Editing an antibody Fv against ribosomal protein uL29

The target was the large ribosomal subunit protein uL29 from Cyanobacteriota.

Target sequence: MPMPKIADARALSDEELSQEIYAVKKELFELRLQQATRQLNQPHLIRLRKHKLAQLLTVESERKRGKSLSSTQTQKEE

Starting Fv, numbered sequentially along each chain: VH: QVQLVQSGAEVKKPGASVKVSCKAFGYTFTTYFIHWVRQAPGQGLEWVGWIFPFNGKTNYAQKFQGRVTMTRDTSISTAYMELSRLRSDDTAVYYCARTGPGSAGLYIWGQGTMVTVSS VL: DIQMTQSPSSVSASVGDRVTIACRASESIDSRLNWYQQRPGKAPQLLIYAASELGSGVPSRFSGSGSGTDFTLTINSLQPEDFATYYCQQTYGRYRTFGGGTKLEIK

Co-folded model of the target and the binder:
Amino acid sequence: MPMPKIADARALSDEELSQEIYAVKKELFELRLQQATRQLNQPHLIRLRKHKLAQLLTVESERKRGKSLSSTQTQKEE
Amino acid sequence: QVQLVQSGAEVKKPGASVKVSCKAFGYTFTTYFIHWVRQAPGQGLEWVGWIFPFNGKTNYAQKFQGRVTMTRDTSISTAYMELSRLRSDDTAVYYCARTGPGSAGLYIWGQGTMVTVSS
Amino acid sequence: DIQMTQSPSSVSASVGDRVTIACRASESIDSRLNWYQQRPGKAPQLLIYAASELGSGVPSRFSGSGSGTDFTLTINSLQPEDFATYYCQQTYGRYRTFGGGTKLEIK
């Protein structure tokens, strides 16, 4: 699988996005614990998960800005 | 490597329940949504719902509220869909499918389980 | 629930043809739309996600376009393996819904 694109996250429903953010945050916590106890077999996973989390948070932020601006207009995808 | 393997075909009478299993291989079961999609013979695809195995949270299509229950057993990497009070129009192939990483697309599909409801 | 309407319900075409399949949503779904291909007797396969992004391993002859309520899937230079049924699916709402499907048949 190639590196996930931000466009993948932009297709998520609001609830799915929220659940994905929660899961990636929890996974990062577990990976960091494995690293601290020298049990992490795939050290690159922390960087990949940080990247994915950044993408998900970017999409979340975009949606929040769209909602705060939408009192008289329809939202548009960028 | 990554695959979803479903339980075998079922024949049920109206009013009964069916429970279909979906066993995951080759990935961390808890970190991806599992969706259930059905297809009646000669008909289109119909979304039933999803389960998030990490915490067991579910989301069911309105049509199935009250009749469907999705569960998982993380110790054996298996998701389940149970449909109760079966009717003849529940006859379909039932698929489980997994999303991609942080993605809405259903990239990995099980082979399907035929459920036949006949009197 | 967001209703998805596909047209046409079936289309006949020849190898080498260009085919366009339409999908319309009952309300704006931004670009939160996927396309699936299903060959007879097989599970569906993802073709397009987010309205216009090619899924992994999908040939470049497939393309998707649209936003809001009106979407199209285009197949350039049809190949024999492209004769299948195509489904759109919206991913905007709390509940996902599929279109009714478009069966692409050999002329």
């Amino acid at each position: 699988m190639p590196m996930p694109k931000i466009a993948d996250a932009r297709a998520l429903s609001d609830e799915e996005l929220s659940q994905e953010i929660y899961a990636v945050k929890k996974e990062l916590f577990e990976l960091r614990l494995q690293q601290a106890t020298r049990q992490l077999n795939q050290p690159h996973l922390i960087r990949l998960r940080k990247h994915k989390l950044a993408q998900l948070l970017t999409v979340e932020s975009e949606r929040k800005r769209g909602k705060s601006l939408s009192s008289t207009q329809t939202q548009k995808e960028e | 490597q990554v695959q979803l393997v479903q339980s075998g075909a079922e024949v049920k009478k109206p009013g009964a329940s069916v429970k279909v299993s979906c066993k995951a291989f080759g990935y961390t079961f808890t970190t991806y949504f599992i969706h259930w999609v059905r297809q009646a013979p000669g008909q289109g695809l119909e979304w039933v719902g999803w389960i998030f195995p990490f915490n067991g949270k579910t989301n069911y299509a309105q049509k199935f509220q009250g009749r469907v229950t999705m569960t998982r057993d993380t110790s054996i990497s298996t998701a389940y869909m149970e449909l109760s009070r079966l009717r003849s129009d529940d006859t379909a192939v039932y698929y489980c499918a997994r999303t991609g990483p942080g993605s809405a697309g259903l990239y990995i599909w099980g082979q399907g389980t035929m459920v036949t409801v006949s009197s | 629930d967001i209703q998805m309407t596909q047209s046409p319900s079936s289309v006949s075409a020849s190898v080498g043809d260009r085919v366009t399949i339409a999908c319309r949503a009952s309300e704006s779904i931004d670009s939160r739309l996927n396309w699936y291909q299903q060959r007879p007797g097989k599970a569906p396969q993802l073709l397009i996600y987010a309205a216009s992004e090619l899924g992994s391993g999908v040939p470049s002859r497939f393309s998707g376009s649209g936003s809001g309520t009106d979407f199209t899937l285009t197949i350039n230079s049809l190949q024999p393996e492209d004769f299948a049924t195509y489904y759109c699916q919206q991913t905007y709402g709390r509940y996902r819904t599929f279109g009714g499907g478009t069966k692409l048949e050999i002329k």

All structures and binding changes described here were computed, not measured in the lab.

When VH F33W was introduced, the predicted verdict was a large impairment. The phenylalanine, in CDR-H1, had rested against the target's E16, Q19 and E20, whereas the mutant could not be placed reliably on the target. The larger ring may not have fitted against that helix.

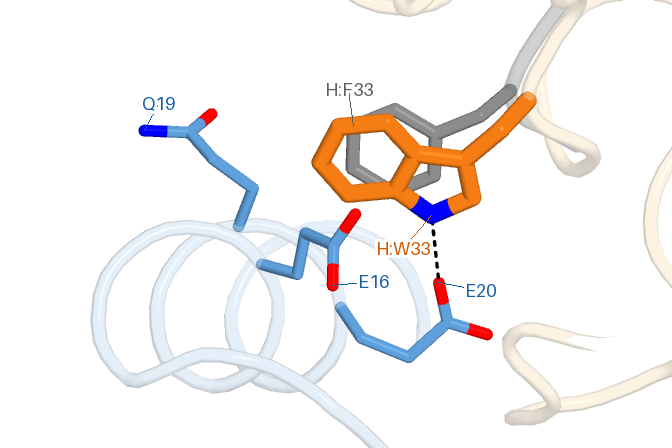
VH F33W beside target E16, Q19 and E20, with the old side chain gray, the new one orange and target residues blue. Throughout, dashed lines are the polar contacts of just the one model drawn; the text follows the consensus of the predictions, so the two can differ.

The VH F29S mutant was assessed next, and the computed verdict was beneficial. The phenylalanine had made no stable contact, but serine hydrogen-bonded to target E27, suggesting that a small hydroxyl suited this carboxylate. VH T31 also settled against target A23, although VL T91 lost a backbone hydrogen bond with target S13. This became the best design so far.

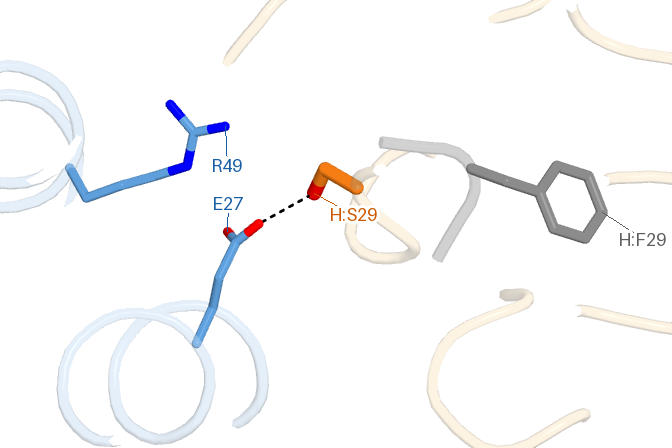
VH F29S near target E27 and R49, with the old binder laid onto the new pose.

Applied to this design, VH G102D was predicted to be highly detrimental. The CDR-H3 glycine had hydrogen-bonded through its backbone to target A9 and E20. Aspartate kept only the A9 bond and pressed against target P4 and D8, where like charges probably repelled. The bond from VH S29 to target E27 also disappeared, and the edit was dropped.

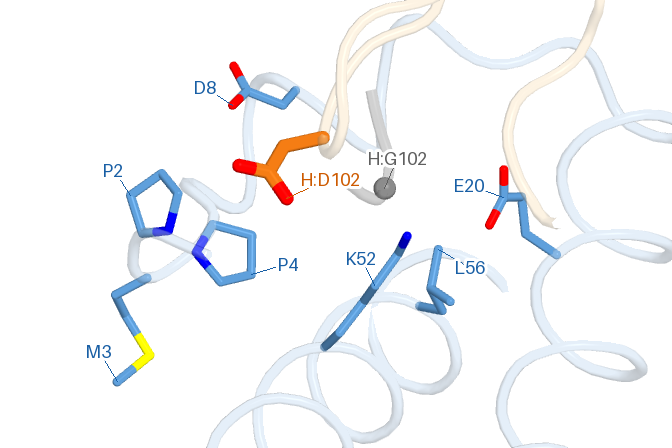
VH G102D among target P4, D8, E20 and K52.

The mutant combining VH S29F, K57D and A104P with VL R96K lost much of its predicted affinity. The replaced residues had bonded to target E27, formed salt bridges with E15 and E16, and touched A11 and L12. No dependable binding arrangement emerged, so contacts could not apportion the blame, though undoing the helpful serine plausibly contributed.

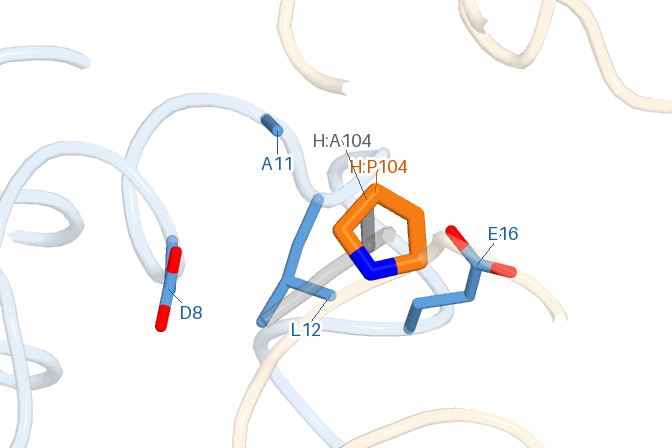
VH A104P beside target D8, A11, L12 and E16.

With VL R32W introduced, the prediction was a severe impairment. The CDR-L1 arginine had touched target A11, hydrogen-bonded to the L12 backbone and paired with D14, despite lying near the positive R63. Tryptophan left the binding mode uncertain, perhaps because a rigid, neutral ring could not replace those polar links.

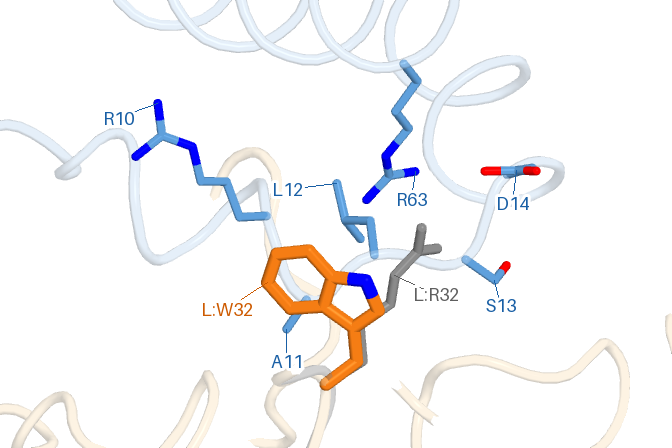
VL R32W laid onto the earlier design's pose, near target A11, L12, D14 and R63.

For VH P101F, the computed verdict was beneficial. Proline at this CDR-H3 position had touched only target P4, while phenylalanine lay against V24, R49 and K52. Arginine and lysine have long hydrocarbon stems beneath their charged tips, and together with valine these probably gave the ring a nonpolar seat. The edit joined VH F29S in the best design so far.

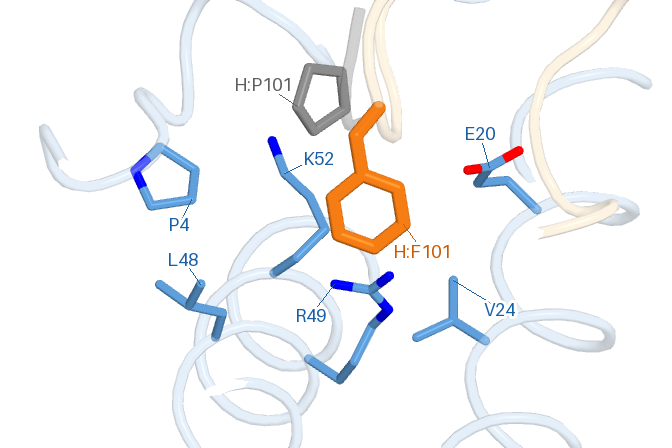
VH P101F among target P4, V24, R49 and K52.

Applied together, VH S29F, K57N, F101L and A104P were predicted to be strongly detrimental. VH F29 made no bond to target E27, VH N57 gave up the salt bridge to target E15, and VH L101 reached target R49 and K52 but not V24. VH P104 preserved alanine's packing, while VH W50 lost its hold on target E16. Any of several losses could have mattered, and the set was discarded.

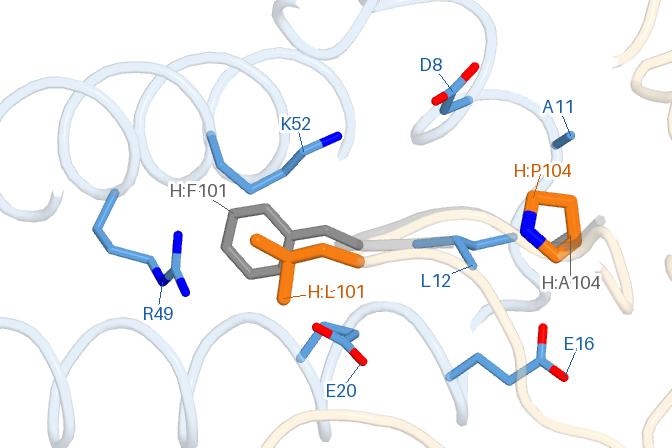
VH F101L and A104P near target A11, L12, R49 and K52.

The VL T91M mutant showed a large drop in modelled affinity. The CDR-L3 threonine had hydrogen-bonded to the backbone of target A11, which methionine only grazed. An exposed backbone group offers a polar partner, and the longer side chain had no hydroxyl with which to meet it, a likely cause of the drop.

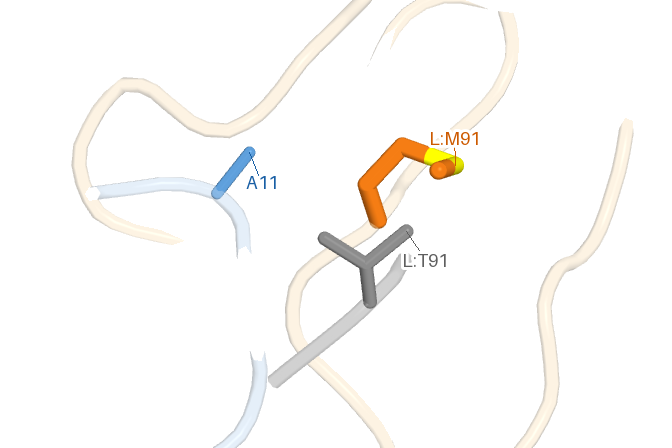
VL T91M beside target A11.

When VH W50F was introduced, binding was predicted to be impaired. The CDR-H2 tryptophan had covered target E15 and E16 and hydrogen-bonded to E16. Phenylalanine retained only the packing against E16, suggesting that both the breadth of the indole and its NH group were useful.

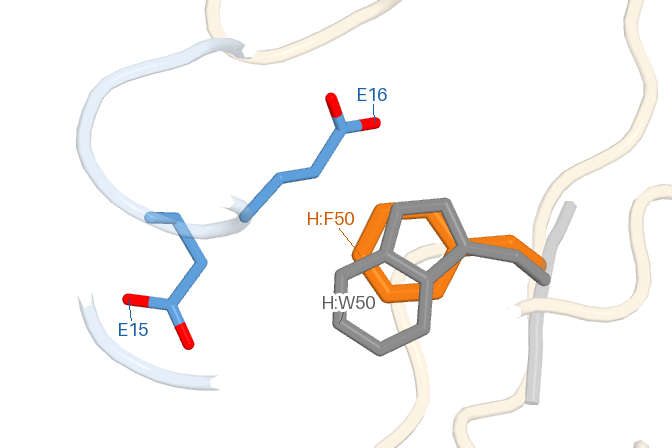
VH W50F beside target E15 and E16.

The computed verdict on VL T91G was highly detrimental. Glycine merely brushed target A11 and S13, and VH T31 lost a hydrogen bond to target E27. Both a larger and a smaller residue had now forfeited threonine's bond to the target A11 backbone, pointing to the hydroxyl as the important feature.

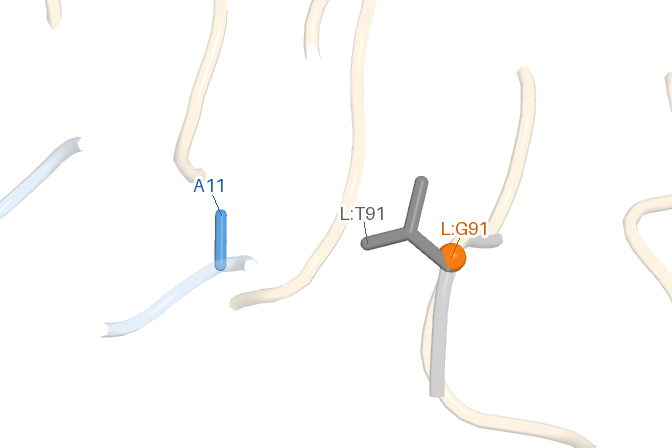
VL T91G beside target A11.

Applied to the best design so far, VH G102N was predicted to be detrimental. Asparagine hydrogen-bonded to target A9, K52 and Q55 and touched L56, but glycine's backbone bond to target E20 vanished. VH F101 also lost contact with target R49, and VH T31 its bond to target E27. The new contacts apparently did not repay the disturbance of making room for a side chain.

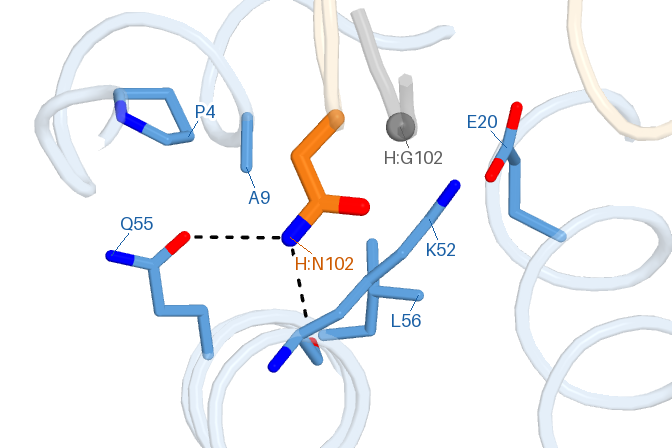
VH G102N among target A9, E20, K52, Q55 and L56.

The mutant carrying VH N55S and G102N with VL E53Y and R96N fell sharply in predicted affinity. VH S55 still bonded to target Q19, and VL Y53 still touched target A7. However, VL N96 lost the salt bridge to target E16, and VH N102 again lacked the bond to target E20. Only the VH G102N edit had been shown to be unfavorable alone, though removing a positive charge from beside a glutamate may have added to the cost.

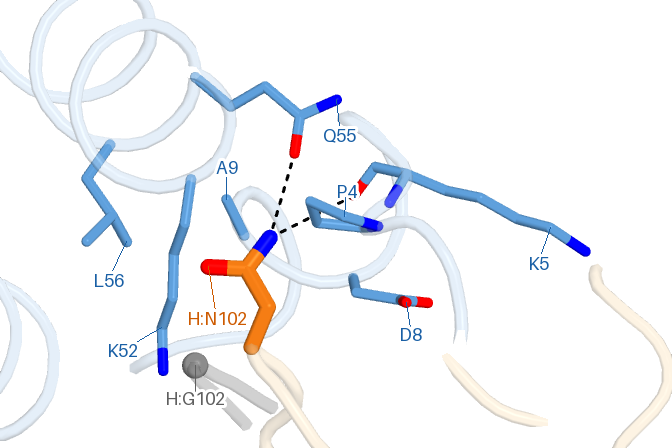
VH G102N among target K5, D8, A9, K52 and Q55.

With VH F101E in place, the expected result was impairment. Glutamate formed salt bridges with target R49 and K52 but gave up the ring's contact with V24. Exposed charges are already well solvated by water, so pairing them was probably worth less than covering the nonpolar surface beside them. Phenylalanine stayed.

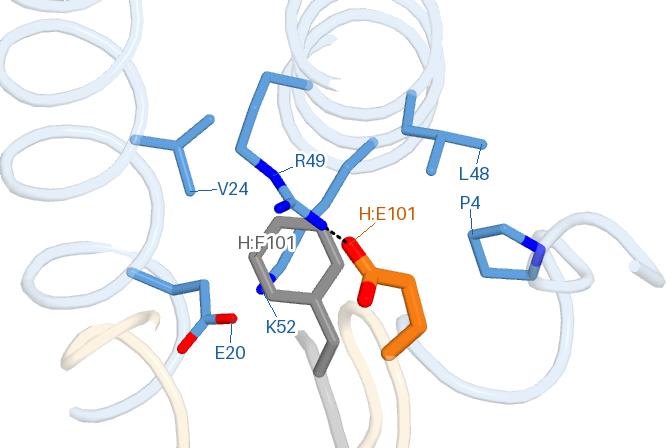
VH F101E among target P4, V24, R49 and K52.

VH T31Y and F33N were assessed with VL R32M and A50F, and the predicted verdict was severely detrimental. The two VH residues had engaged target A23, E27 and E16, VL R32 had paired with target D14, and VL A50 had skimmed target A7 and A11. The mutant had no trustworthy placement, leaving the individual effects unresolved.

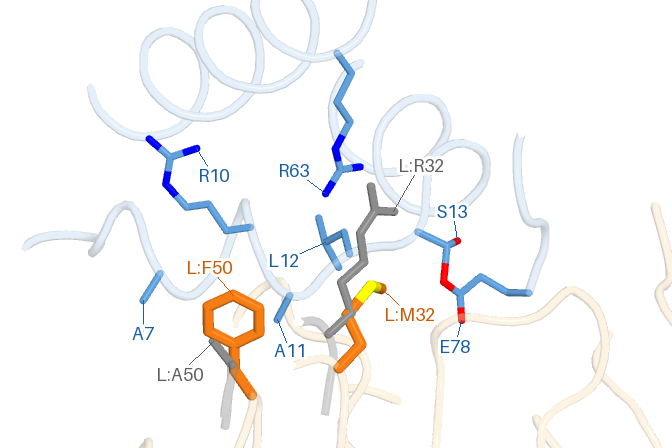
VL R32M and A50F near target A7, R10, A11 and R63.

Applied as a group, VH K57D, F101L and A104P with VL R96K were predicted to be roughly neutral. VH D57 exchanged the salt bridge to target E15 for a hydrogen bond to Q19, and VH L101 still met target R49 and K52. VH P104 kept alanine's packing, and VL K96 kept the salt bridge to target E16. New packing against target E20 may have offset losses elsewhere, including the salt bridge from VL R32 to target D14. The set was not carried forward, but its tolerance cast further suspicion on VH S29F in the two related combinations.

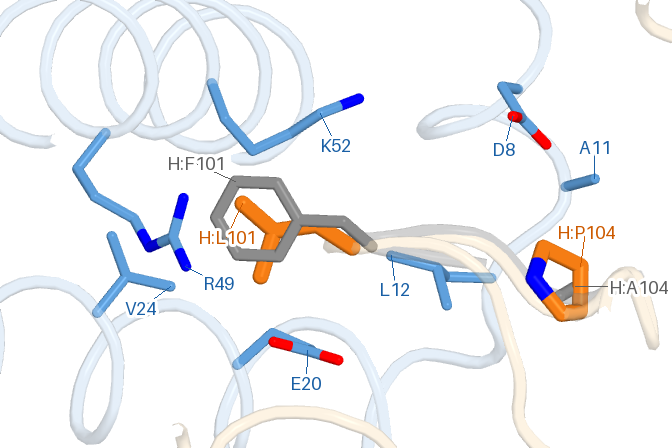
VH F101L and A104P near target A11, L12, V24, R49 and K52.

The mutant combining VH K57N with VL Y49I, A50L and G93S gained predicted affinity. VH N57 hydrogen-bonded to target Q19 instead of pairing with E15. The framework residue VL I49 gave up tyrosine's hydrogen bond to target D8 but lay against D8 and A11. VL L50 covered target A7, R10 and A11, which alanine had scarcely reached, while VL S93, like glycine, hardly met target S13. Closer nonpolar packing along this short helix was a plausible explanation, though no edit was isolated. All four were kept.

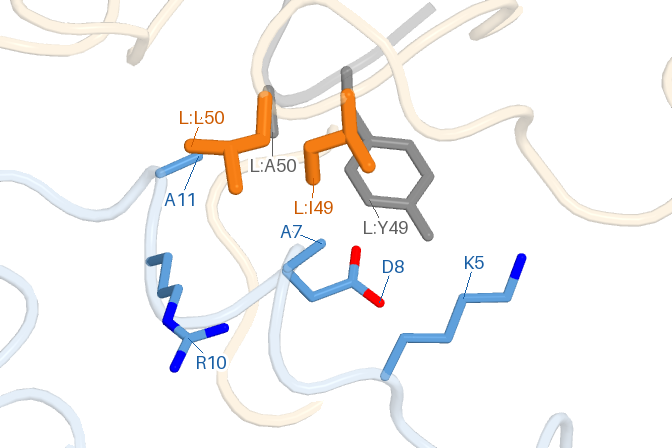
VL Y49I and A50L beside target A7, D8, R10 and A11.

That mutant was the best design overall and was predicted to bind far better than the start. It carried VH F29S, K57N and P101F with VL Y49I, A50L and G93S.

Final sequence: VH: QVQLVQSGAEVKKPGASVKVSCKAFGYTSTTYFIHWVRQAPGQGLEWVGWIFPFNGNTNYAQKFQGRVTMTRDTSISTAYMELSRLRSDDTAVYYCARTGFGSAGLYIWGQGTMVTVSS VL: DIQMTQSPSSVSASVGDRVTIACRASESIDSRLNWYQQRPGKAPQLLIILASELGSGVPSRFSGSGSGTDFTLTINSLQPEDFATYYCQQTYSRYRTFGGGTKLEIK

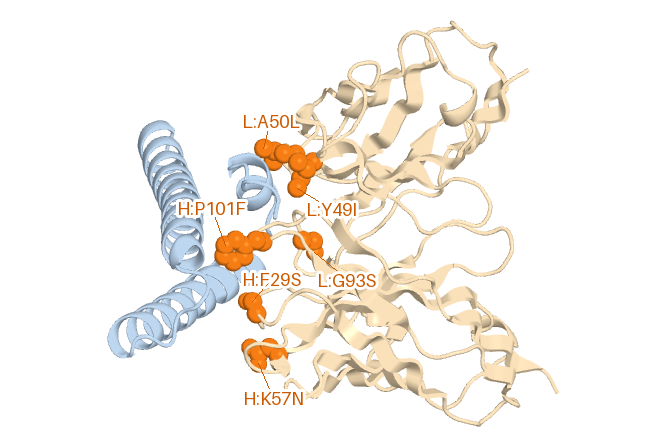
The whole final complex, with the target pale blue, the binder pale orange and side chains that differ from the start as orange spheres.

Along the target's acidic helix from D14 to E27, the predictions favored aromatic packing flanked by hydrogen-bond donors and positive charges. VH F33, W50, F52 and F54 supplied the rings, VH S29 and T31 offered hydroxyls to target E27, and VH N55 and N57 bonded to target Q19. VL R32, R94 and R96 paired with target D14, E15 and E16, respectively. Elsewhere, the predictions favored phenylalanine at VH 101 against target V24, R49 and K52, glycine at VH 102, and threonine at VL 91 for the target A11 backbone. Branched nonpolar residues at VL 49 and 50 suited the stretch from target A7 to A11, at least as part of a combination.

The predictions argued against phenylalanine at VH 29, tryptophan at VH 33 or VL 32, a smaller ring at VH 50, aspartate or asparagine at VH 102, and removal of the VL 91 hydroxyl. They also disfavored trading the VH 101 ring for salt bridges, a reminder that added polar contacts need not compensate for lost packing.